# Antibody Fv substitutions against a ToxB-like fungal protein

The target was the ToxB-like N-terminal ascomycota domain-containing protein from the Colletotrichum gloeosporioides species complex.

Target sequence: MRATLLVILTTCFAGVTIAQQTACQIELLNINQEVVDSVCIPCDSTRAMRDATAPHGAVNYQVHVDSNCGVGLDRGNLVNGATFRSAGPCTP

Starting Fv, with heavy chain (HC, VH) and light chain (LC, VL) each numbered sequentially: VH: EVKLEESGAELVRPGASVTLSCAASGYTFTDSSIHWVKQPPVGGLEWIGTLLILDGYTAYNQNFKGRATLTADKSSSTAYMELRSLTSEDSAVYYCTRNVERYEDGESYFVVDYWGQGTSVTVSS VL: DIQMTQSPSSLSASLGGKVTITCQSSQDIENELGWYQHKPGKGPRLLIHYASRLYPDIPSRFSGSGSGRDYSFSISNLEPEDTATYYCLQSLNTPYTFGAGTKLELK

In silico complex, binder last:
């Protein structure tokens, strides 16, 4: 479940955001859709994540999340068919 | 050769703002994030924030959020930090440093490797 | 925020000797740790990254080890130029945090 849906629902019903999720569970997946790293990342912060399964040696990523669990890369591009996804809110 | 050249010493009054600069050379500026670090006269190093040069993403230490603003000018390869509402506790040396991706033995690492020489800021009445 | 506990706060050592400095993090930092040398009037100099990897052109008498929450840094064959303050830095996640530093003096 993506945390984006939870944030939208909370905002719509309350008109005033209640104490909101401050972290999002972010998964790094390889080309075979296997989760190779999963981390609870506080919103508005940057976190290192690593694909140790990459075929030509481990790949380090620096990722950040916004308040809606949107994921961005600080630098670089996804390689080796890797993807990121949000697995919803979490407690760091 | 990679260099980060910081602006010269600043003497400012309480309540004022200061803008420090960090001119990068010897590498592709947009490949990096630029980080700022405070060294007070007594005590250790305190991280202030980061600016991802390519897309403008920022993250700040909560102790500086609302008072610090990080920007850059890609055409001059220069990063800036504005620090507002200065007090005597802001008297310190301020460093810029870069974080870049490096490949070593086929593996990727992000490394905080090169630092500026520091800019002294003195806040006095 | 990740806290970094560095010890000792100061050291005196003899030329040609060896010293070891430690940093403990408040949580697993997955080897995202660097060791820096800092001399007055200059910016810090990176020595070791990713806990144990020697940065290019740094002498091999500098070394790092550890994992999880416990990290060590050593200087062997101490030289007069090694008089400096040394810091660890975690870069797993923001805010990045430093150890309090270790002042090293050579006798």
């Amino acid at each position: 479940m993506r945390a984006t849906l939870l944030v939208i629902l909370t905002t719509c019903f309350a008109g005033v955001t209640i104490a909101q999720q401050t972290a999002c569970q972010i998964e790094l997946l390889n080309i075979n859709q296997e989760v190779v790293d999963s981390v609870c990342i506080p919103c508005d912060s940057t976190r290192a994540m690593r694909d140790a399964t990459a075929p030509h040696g481990a790949v380090n990523y620096q990722v950040h999340v916004d308040s809606n669990c949107g994921v961005g890369l600080d630098r670089g591009n996804l390689v080796n068919g890797a993807t990121f996804r949000s697995a919803g809110p979490c407690t760091p | 050769e990679v260099k980060l050249e910081e602006s010269g010493a600043e003497l400012v009054r309480p309540g004022a703002s200061v803008t420090l600069s960090c001119a990068a050379s010897g590498y592709t500026f947009t490949d990096s994030s630029i980080h700022w670090v405070k060294q007070p006269p007594v005590g250790g190093l305190e991280w202030i924030g980061t600016l991802l040069i390519l897309d403008g993403y920022t993250a700040y230490n909560q102790n500086f959020k609302g008072r610090a603003t990080l920007t850059a000018d890609k055409s001059s390869s220069t990063a800036y930090m504005e620090l507002r509402s200065l007090t005597s506790e802001d008297s310190a040396v301020y460093y810029c440093t870069r974080n870049v991706e490096r490949y070593e033995d086929g593996e990727s690492y992000f490394v905080v490797d090169y630092w500026g020489q520091g800019t002294s800021v003195t806040v006095s009445s | 925020d990740i806290q970094m506990t560095q010890s000792p706060s100061s050291l005196s050592a003899s030329l040609g000797g060896k010293v070891t400095i430690t940093c403990q993090s408040s949580q697993d930092i997955e080897n995202e740790l660097g060791w820096y040398q800092h001399k007055p009037g200059k910016g810090p100099r990176l020595l070791i990254h990713y806990a144990s990897r020697l940065y290019p052109d740094i002498p091999s008498r500098f070394s790092g080890s550890g994992s999880g929450r416990d990290y060590s840094f050593s200087i062997s064959n101490l030289e007069p130029e090694d008089t400096a303050t040394y810091y660890c830095l975690q870069s797993l996640n923001t805010p990045y945090t430093f150890g309090a530093g270790t002042k090293l003096e050579l006798k």

All structures and binding outcomes here were computed predictions, and none was measured experimentally.

## Mutant 1

HC S32→D + HC F110→L was predicted to bind far worse than the starting design. HC F110, in CDR-H3, had packed against target N60, Y61, Q62 and R75, whereas HC S32 had only grazed R75. The mutant could not be placed reliably on the target. Losing the broad aromatic ring was a plausible cause, but the two substitutions were not separated.

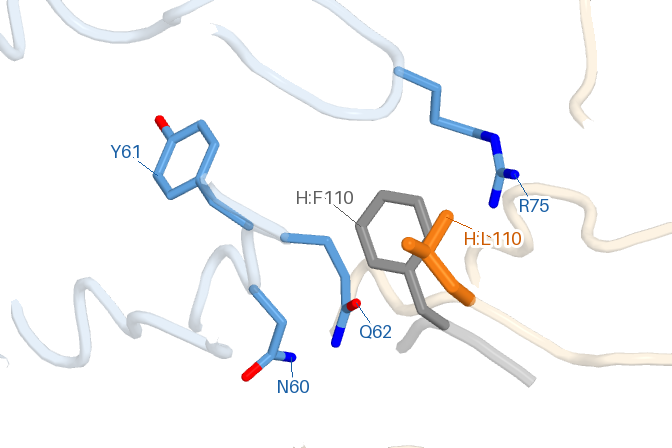
HC F110→L beside target N60, Y61, Q62 and R75, with the old side chain gray, the new one orange and target residues blue. Throughout, dashed lines are the polar contacts of just the one model drawn; the text goes by what most predictions agree on, which may be fewer bonds.

## Mutant 2

With HC S108→E, predicted affinity was lower than at the start. This CDR-H3 serine had hydrogen-bonded through its hydroxyl to the backbone of target N60, and through its own backbone to R50 and A58. Glutamate kept the A58 bond, made backbone bonds to N60 and packed on V59. However, the hydroxyl and R50 bonds disappeared, as did one from LC E32 to target N60. A short polar side chain seemed better suited to lying so near the target backbone.

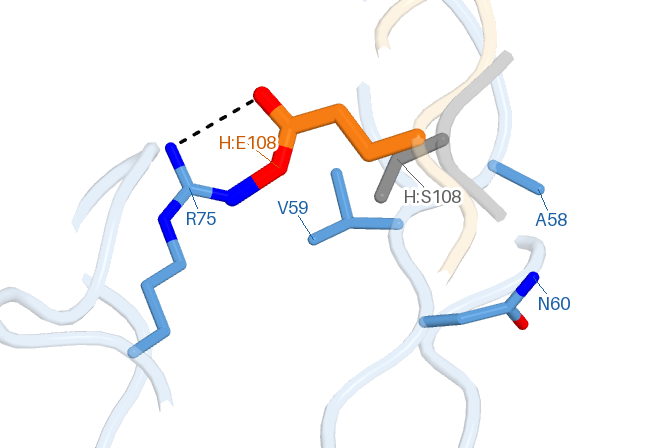
HC S108→E with target A58, V59, N60 and R75.

## Mutant 3

HC F110→D + LC L92→G ranked far worse than the starting design. The aspartate formed a salt bridge with target R75 and a hydrogen bond to Q62, but gave up the ring's packing on N60 and Y61. In CDR-L3, glycine kept the backbone bond to target A48 while losing leucine's packing on R47. The pose shifted, and the salt bridge from HC E107 to target R50 broke. The new polar contacts apparently could not make up for removing two hydrophobic side chains.

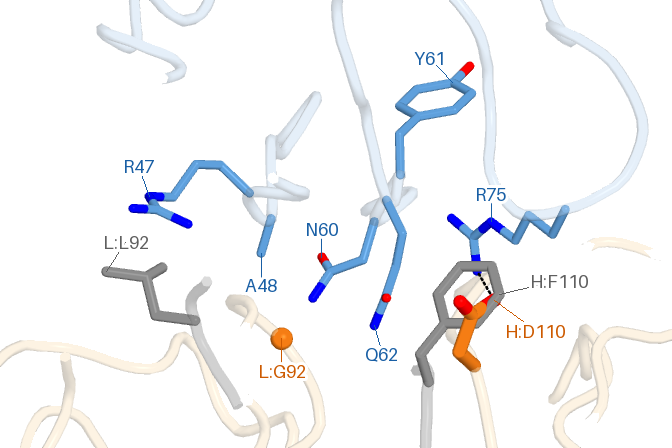
HC F110→D + LC L92→G with target R47, A48, N60, Y61, Q62 and R75.

## Mutant 4

Predicted binding was much weaker for HC S32→W + LC E32→H than for the start. The CDR-H1 tryptophan gained packing on target R75. In CDR-L1, glutamate had packed on target A48 and hydrogen-bonded to N60, but histidine only brushed N60. Nearby LC E30 lost its salt bridge to target R47, and CDR-H3 lost contacts with G57 and A58. Either substitution might have unsettled these loops.

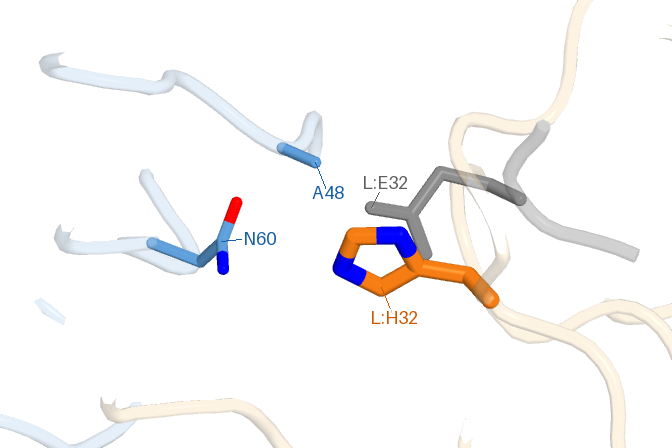
LC E32→H with target A48 and N60.

## Mutant 5

HC F110→V + LC L92→T was expected to hurt badly relative to the starting design. Both shortened a hydrophobic side chain, one resting on target N60, Y61, Q62 and R75, the other on R47. No dependable pose emerged, so new contacts could not be read. As in mutant 3, shrinking both positions seemed to remove needed packing.

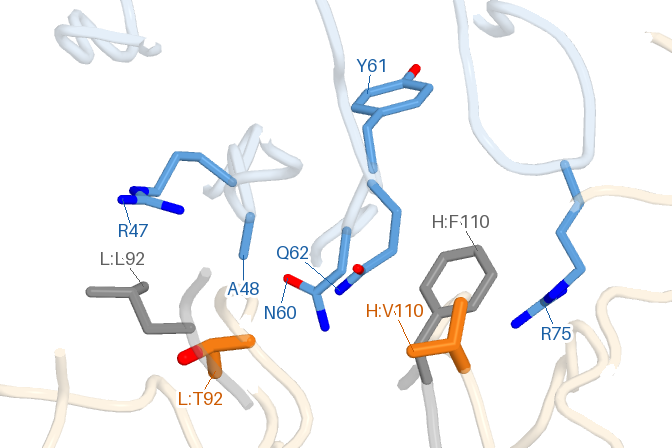
HC F110→V + LC L92→T with target R47, A48, N60, Y61, Q62 and R75.

## Mutant 6

HC S108→Q + HC F110→R also ranked far below the starting design. Its pose was too uncertain to interpret. Glutamine replaced the compact serine beside the target N60 backbone, and arginine put a positive charge where phenylalanine had lain against target R75. Crowding and charge repulsion were both possible explanations.

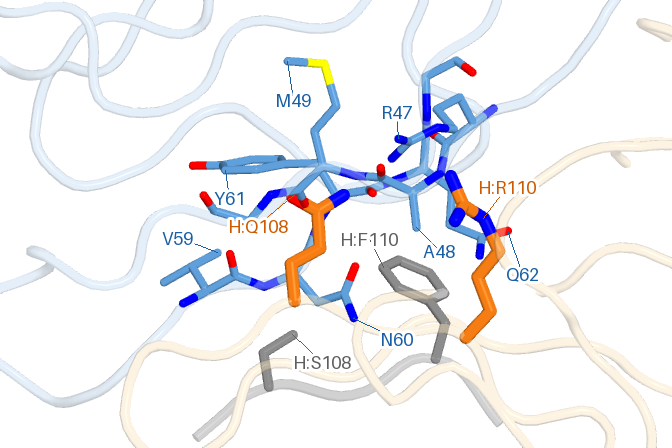
HC S108→Q + HC F110→R laid onto the earlier design's pose, with target R47 to R50 and V59 to V63.

## Mutant 7

HC L52→S was predicted to bind far better than the start and became the best design so far. Both leucine and serine at this CDR-H2 position packed on target D74, and the only other change was a lost hydrogen bond from HC N99 to target Q62. These contacts did not explain the gain, though a small polar residue plausibly suited the charged D74–R75 loop better than leucine.

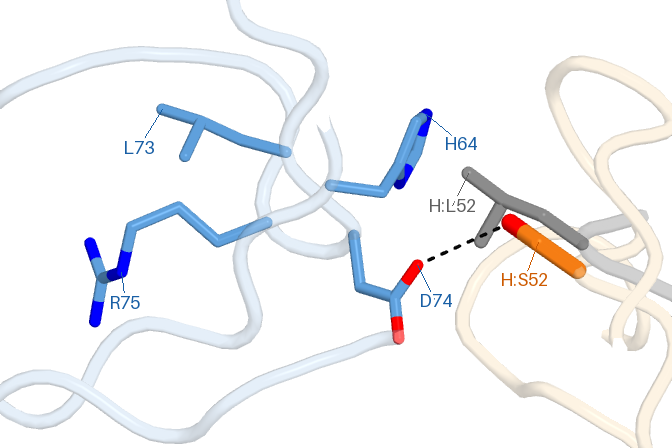
HC L52→S with target H64, L73, D74 and R75.

## Mutant 8

HC D55→E + LC L92→I, added to mutant 7, gave higher predicted affinity and was carried forward. The CDR-H2 aspartate had scarcely reached target H64. Glutamate, one carbon longer, packed on target R75 and hydrogen-bonded to the G76 backbone. Isoleucine preserved leucine's contacts with target R47 and A48.

Elsewhere, LC N93 gained hydrogen bonds to target S45 and T46, and HC N99 gained one to R75. HC Y57 lost its bond to target S45, and LC Y50 its packing on R50. Either substitution could have supplied the benefit.

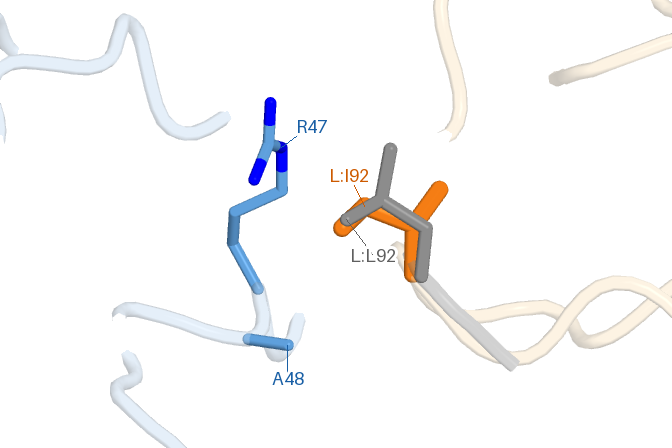
LC L92→I with target R47 and A48.

## Mutant 9

For HC E107→Q + LC Y50→R, predicted binding was much weaker than for mutant 8, the best design so far. Neutral glutamine still packed on target A58 but lost the CDR-H3 glutamate's salt bridge to R50 and its contact with G57. The CDR-L2 tyrosine had been only marginally in contact with target R50, and arginine found no stable partner. Removing an acid and adding a base near R50 probably made the electrostatics less favorable.

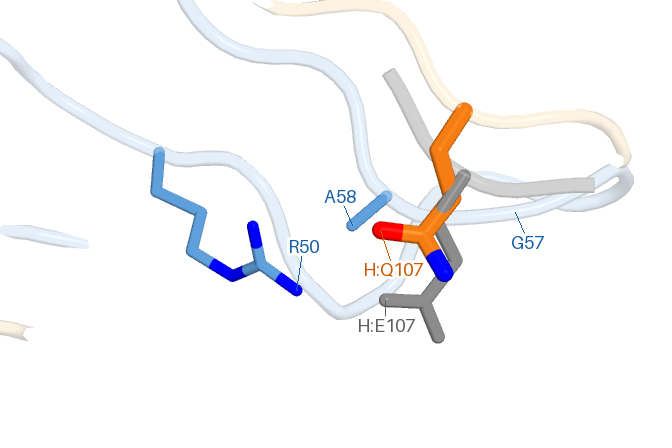
HC E107→Q with target R50, G57 and A58.

## Mutant 10

HC S52→L + HC E101→R ranked far worse than mutant 8. In that design, HC S52 had hydrogen-bonded to the target D74 backbone and packed on R75, while the restored leucine only skimmed T46 and H64. In CDR-H3, arginine replaced a glutamate at the fringe of target R75 and bonded to the N60 backbone. HC N99 lost its bonds to target R75. The result agreed with mutant 7 in favoring serine, although the charge reversal might also have contributed.

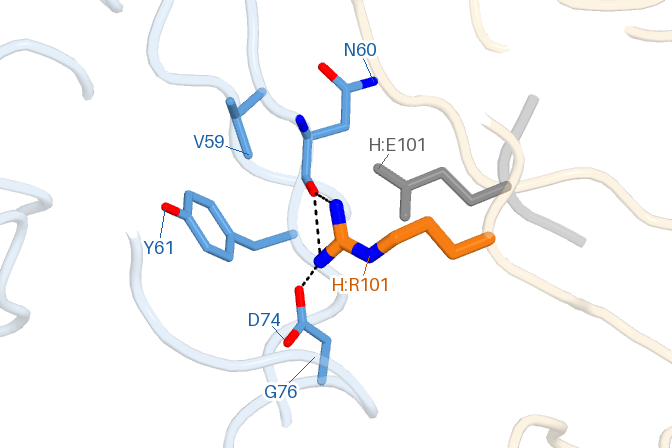
HC E101→R with target V59, N60, Y61, D74 and G76.

## Mutant 11

HC Y109→G + LC Y50→F was predicted to bind worse than mutant 8. Both tyrosines had touched the target only lightly, around R50 and N60, and so did their replacements. However, HC F110 lost its packing on target N60, and HC N99 its backbone bond to R75. Glycine might have loosened CDR-H3 next to the phenylalanine, though the lost LC hydroxyl could not be ruled out.

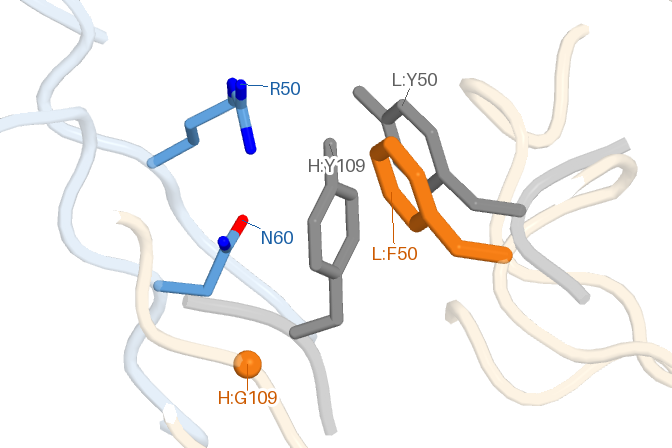
HC Y109→G + LC Y50→F with target R50 and N60.

## Mutant 12

LC N93→H lowered predicted affinity relative to mutant 8. Histidine retained this CDR-L3 asparagine's packing on target R47 but made neither of its hydrogen bonds, to S45 and the T46 backbone. HC N99 also lost a bond to target R75. The bulkier ring might have fitted poorly along this target strand.

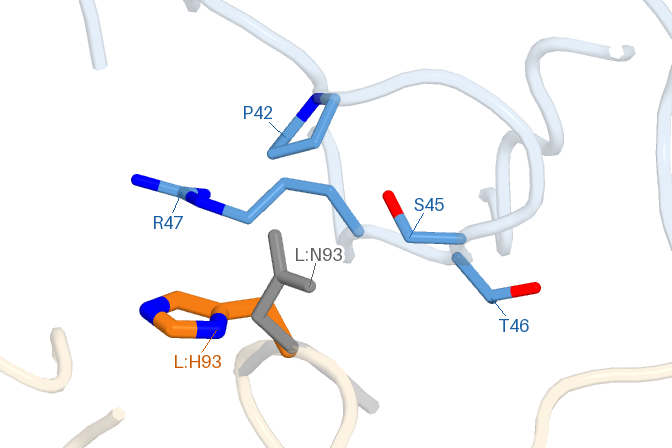
LC N93→H with target P42, S45, T46 and R47.

## Mutant 13

LC N93→S ranked about the same as mutant 8, which remained the best design so far. Serine lost the same two hydrogen bonds as histidine and had only faint contact with target T46 and R47. Those bonds therefore seemed dispensable, pointing to histidine's size or shape as the likelier problem in mutant 12.

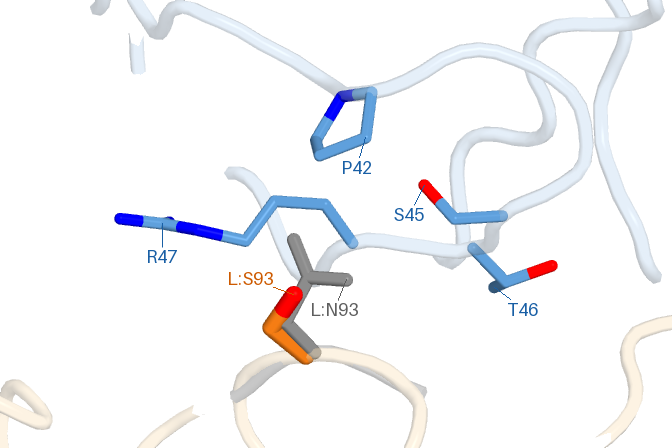
LC N93→S with target P42, S45, T46 and R47.

## Mutant 14

HC E55→R + LC E32→W was predicted to bind better than mutant 8 and replaced it as the best design so far. Arginine gave up glutamate's packing on target R75 but hydrogen-bonded to the backbones of both L73 and G76. Since opposite charges had each appeared in an improved design here, reaching this backbone might have mattered more than charge. Tryptophan extended the LC glutamate's packing from target A48 to N60 as well, while HC S108 lost its bond to target A58. The two contributions were not isolated.

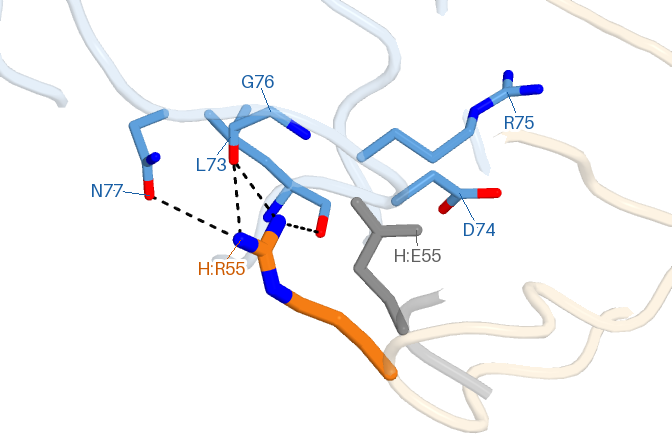
HC E55→R with target L73, D74, R75, G76 and N77.

## Mutant 15

HC A59→D + LC Y50→R left predicted affinity essentially unchanged from mutant 14 and was not kept. The CDR-H2 alanine had barely met target D44 and S45, whereas aspartate packed on S45 and hydrogen-bonded to T46 and H64. Meanwhile, the LC tyrosine's hydrogen bond to target R50 gave way to a close approach of two positive charges. A gain and a penalty might have cancelled. Tolerance of LC R50 here also hinted that HC E107→Q had been the costlier part of mutant 9.

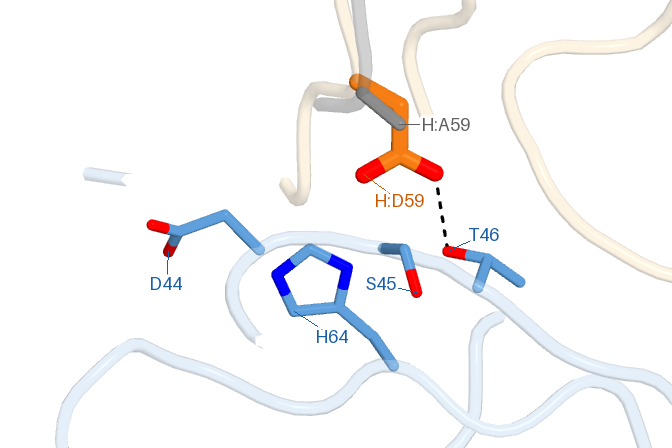
HC A59→D with target D44, S45, T46 and H64.

## Mutant 16

HC D31→N + LC T94→D was expected to hurt greatly compared with mutant 14. HC D31, in CDR-H1, had made only slight contact with target R75. LC T94, in CDR-L3, had packed on target T46 and bonded to its backbone through both main chain and hydroxyl. The mutant yielded no trustworthy pose. Putting a charge in that close-fitting threonine site seemed the likelier cause, though neither substitution was tried alone.

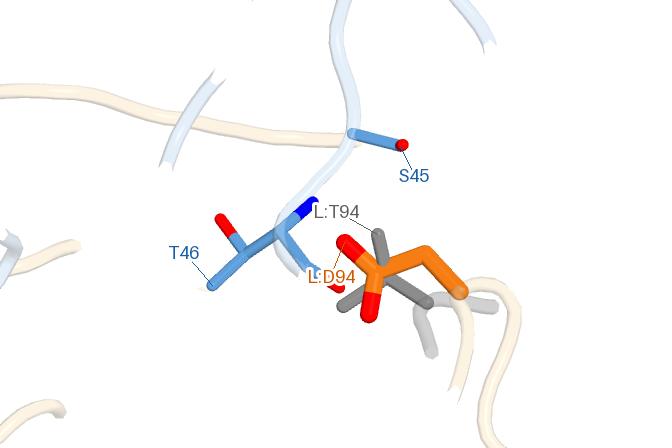
LC T94→D laid onto the earlier design's pose, with target S45 and T46.

## Mutant 17

With HC S32→K + HC Y57→H, predicted binding was weaker than for mutant 14. Lysine, like serine, hardly engaged target R75. The CDR-H2 tyrosine had packed on target H64, G72 and L73. Histidine kept the first two contacts and hydrogen-bonded to D74, but lost L73. The smaller ring or the added positive charge near target R75 could have been responsible.

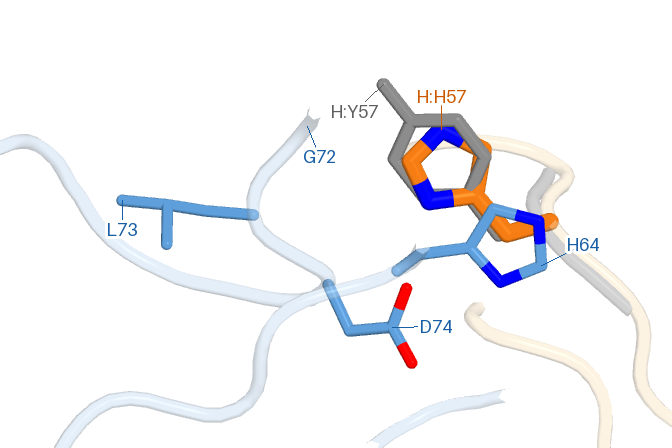
HC Y57→H with target H64, G72, L73 and D74.

## The final design and what the target wanted

Mutant 14 was the best overall. It ranked far better than the start and had a confidently predicted interface, carrying HC L52→S + HC D55→R + LC E32→W + LC L92→I.

Final sequences: VH: EVKLEESGAELVRPGASVTLSCAASGYTFTDSSIHWVKQPPVGGLEWIGTLSILRGYTAYNQNFKGRATLTADKSSSTAYMELRSLTSEDSAVYYCTRNVERYEDGESYFVVDYWGQGTSVTVSS VL: DIQMTQSPSSLSASLGGKVTITCQSSQDIENWLGWYQHKPGKGPRLLIHYASRLYPDIPSRFSGSGSGRDYSFSISNLEPEDTATYYCLQSINTPYTFGAGTKLELK

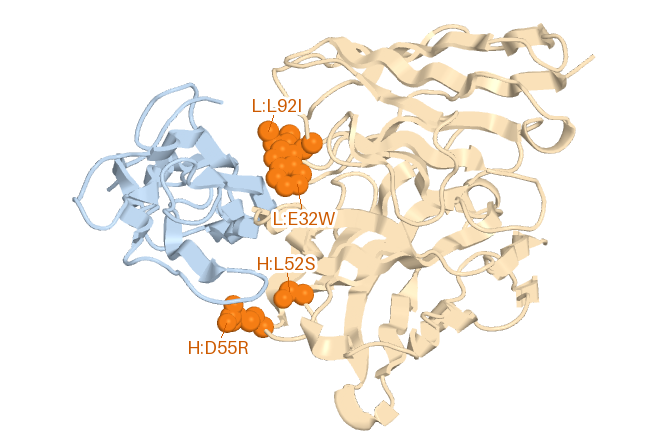
The whole final complex, with the target pale blue, the binder pale orange and side chains that differ from the start as orange spheres.

Along the target's L73–G76 stretch, the predictions favored a small polar residue at HC 52, the only gain traced to a single substitution. They also favored a long hydrogen-bonding side chain at HC 55 and tyrosine at HC 57. Around target R50 and N60–Q62, they favored an acid at HC 107, compact serine at HC 108 and phenylalanine at HC 110, which also covered R75.

Along target T46–A48, the preferred pattern was a branched hydrophobic residue at LC 92, asparagine or serine at LC 93, and threonine at LC 94, with tryptophan at LC 32 spanning A48 and N60. Much of the support for these choices came from paired substitutions. Salt bridges from LC E30 to target R47 and HC K65 to target D44, and a hydrogen bond from LC Y96 to target Q62, were present but never probed directly.

The predictions argued against leucine at HC 52, longer side chains at HC 108 and histidine at LC 93. Every pair that replaced HC F110 or HC S32 also ranked worse, as did those removing HC E107 or LC T94. New polar contacts often failed to raise predicted affinity when existing packing or backbone bonds were lost alongside them.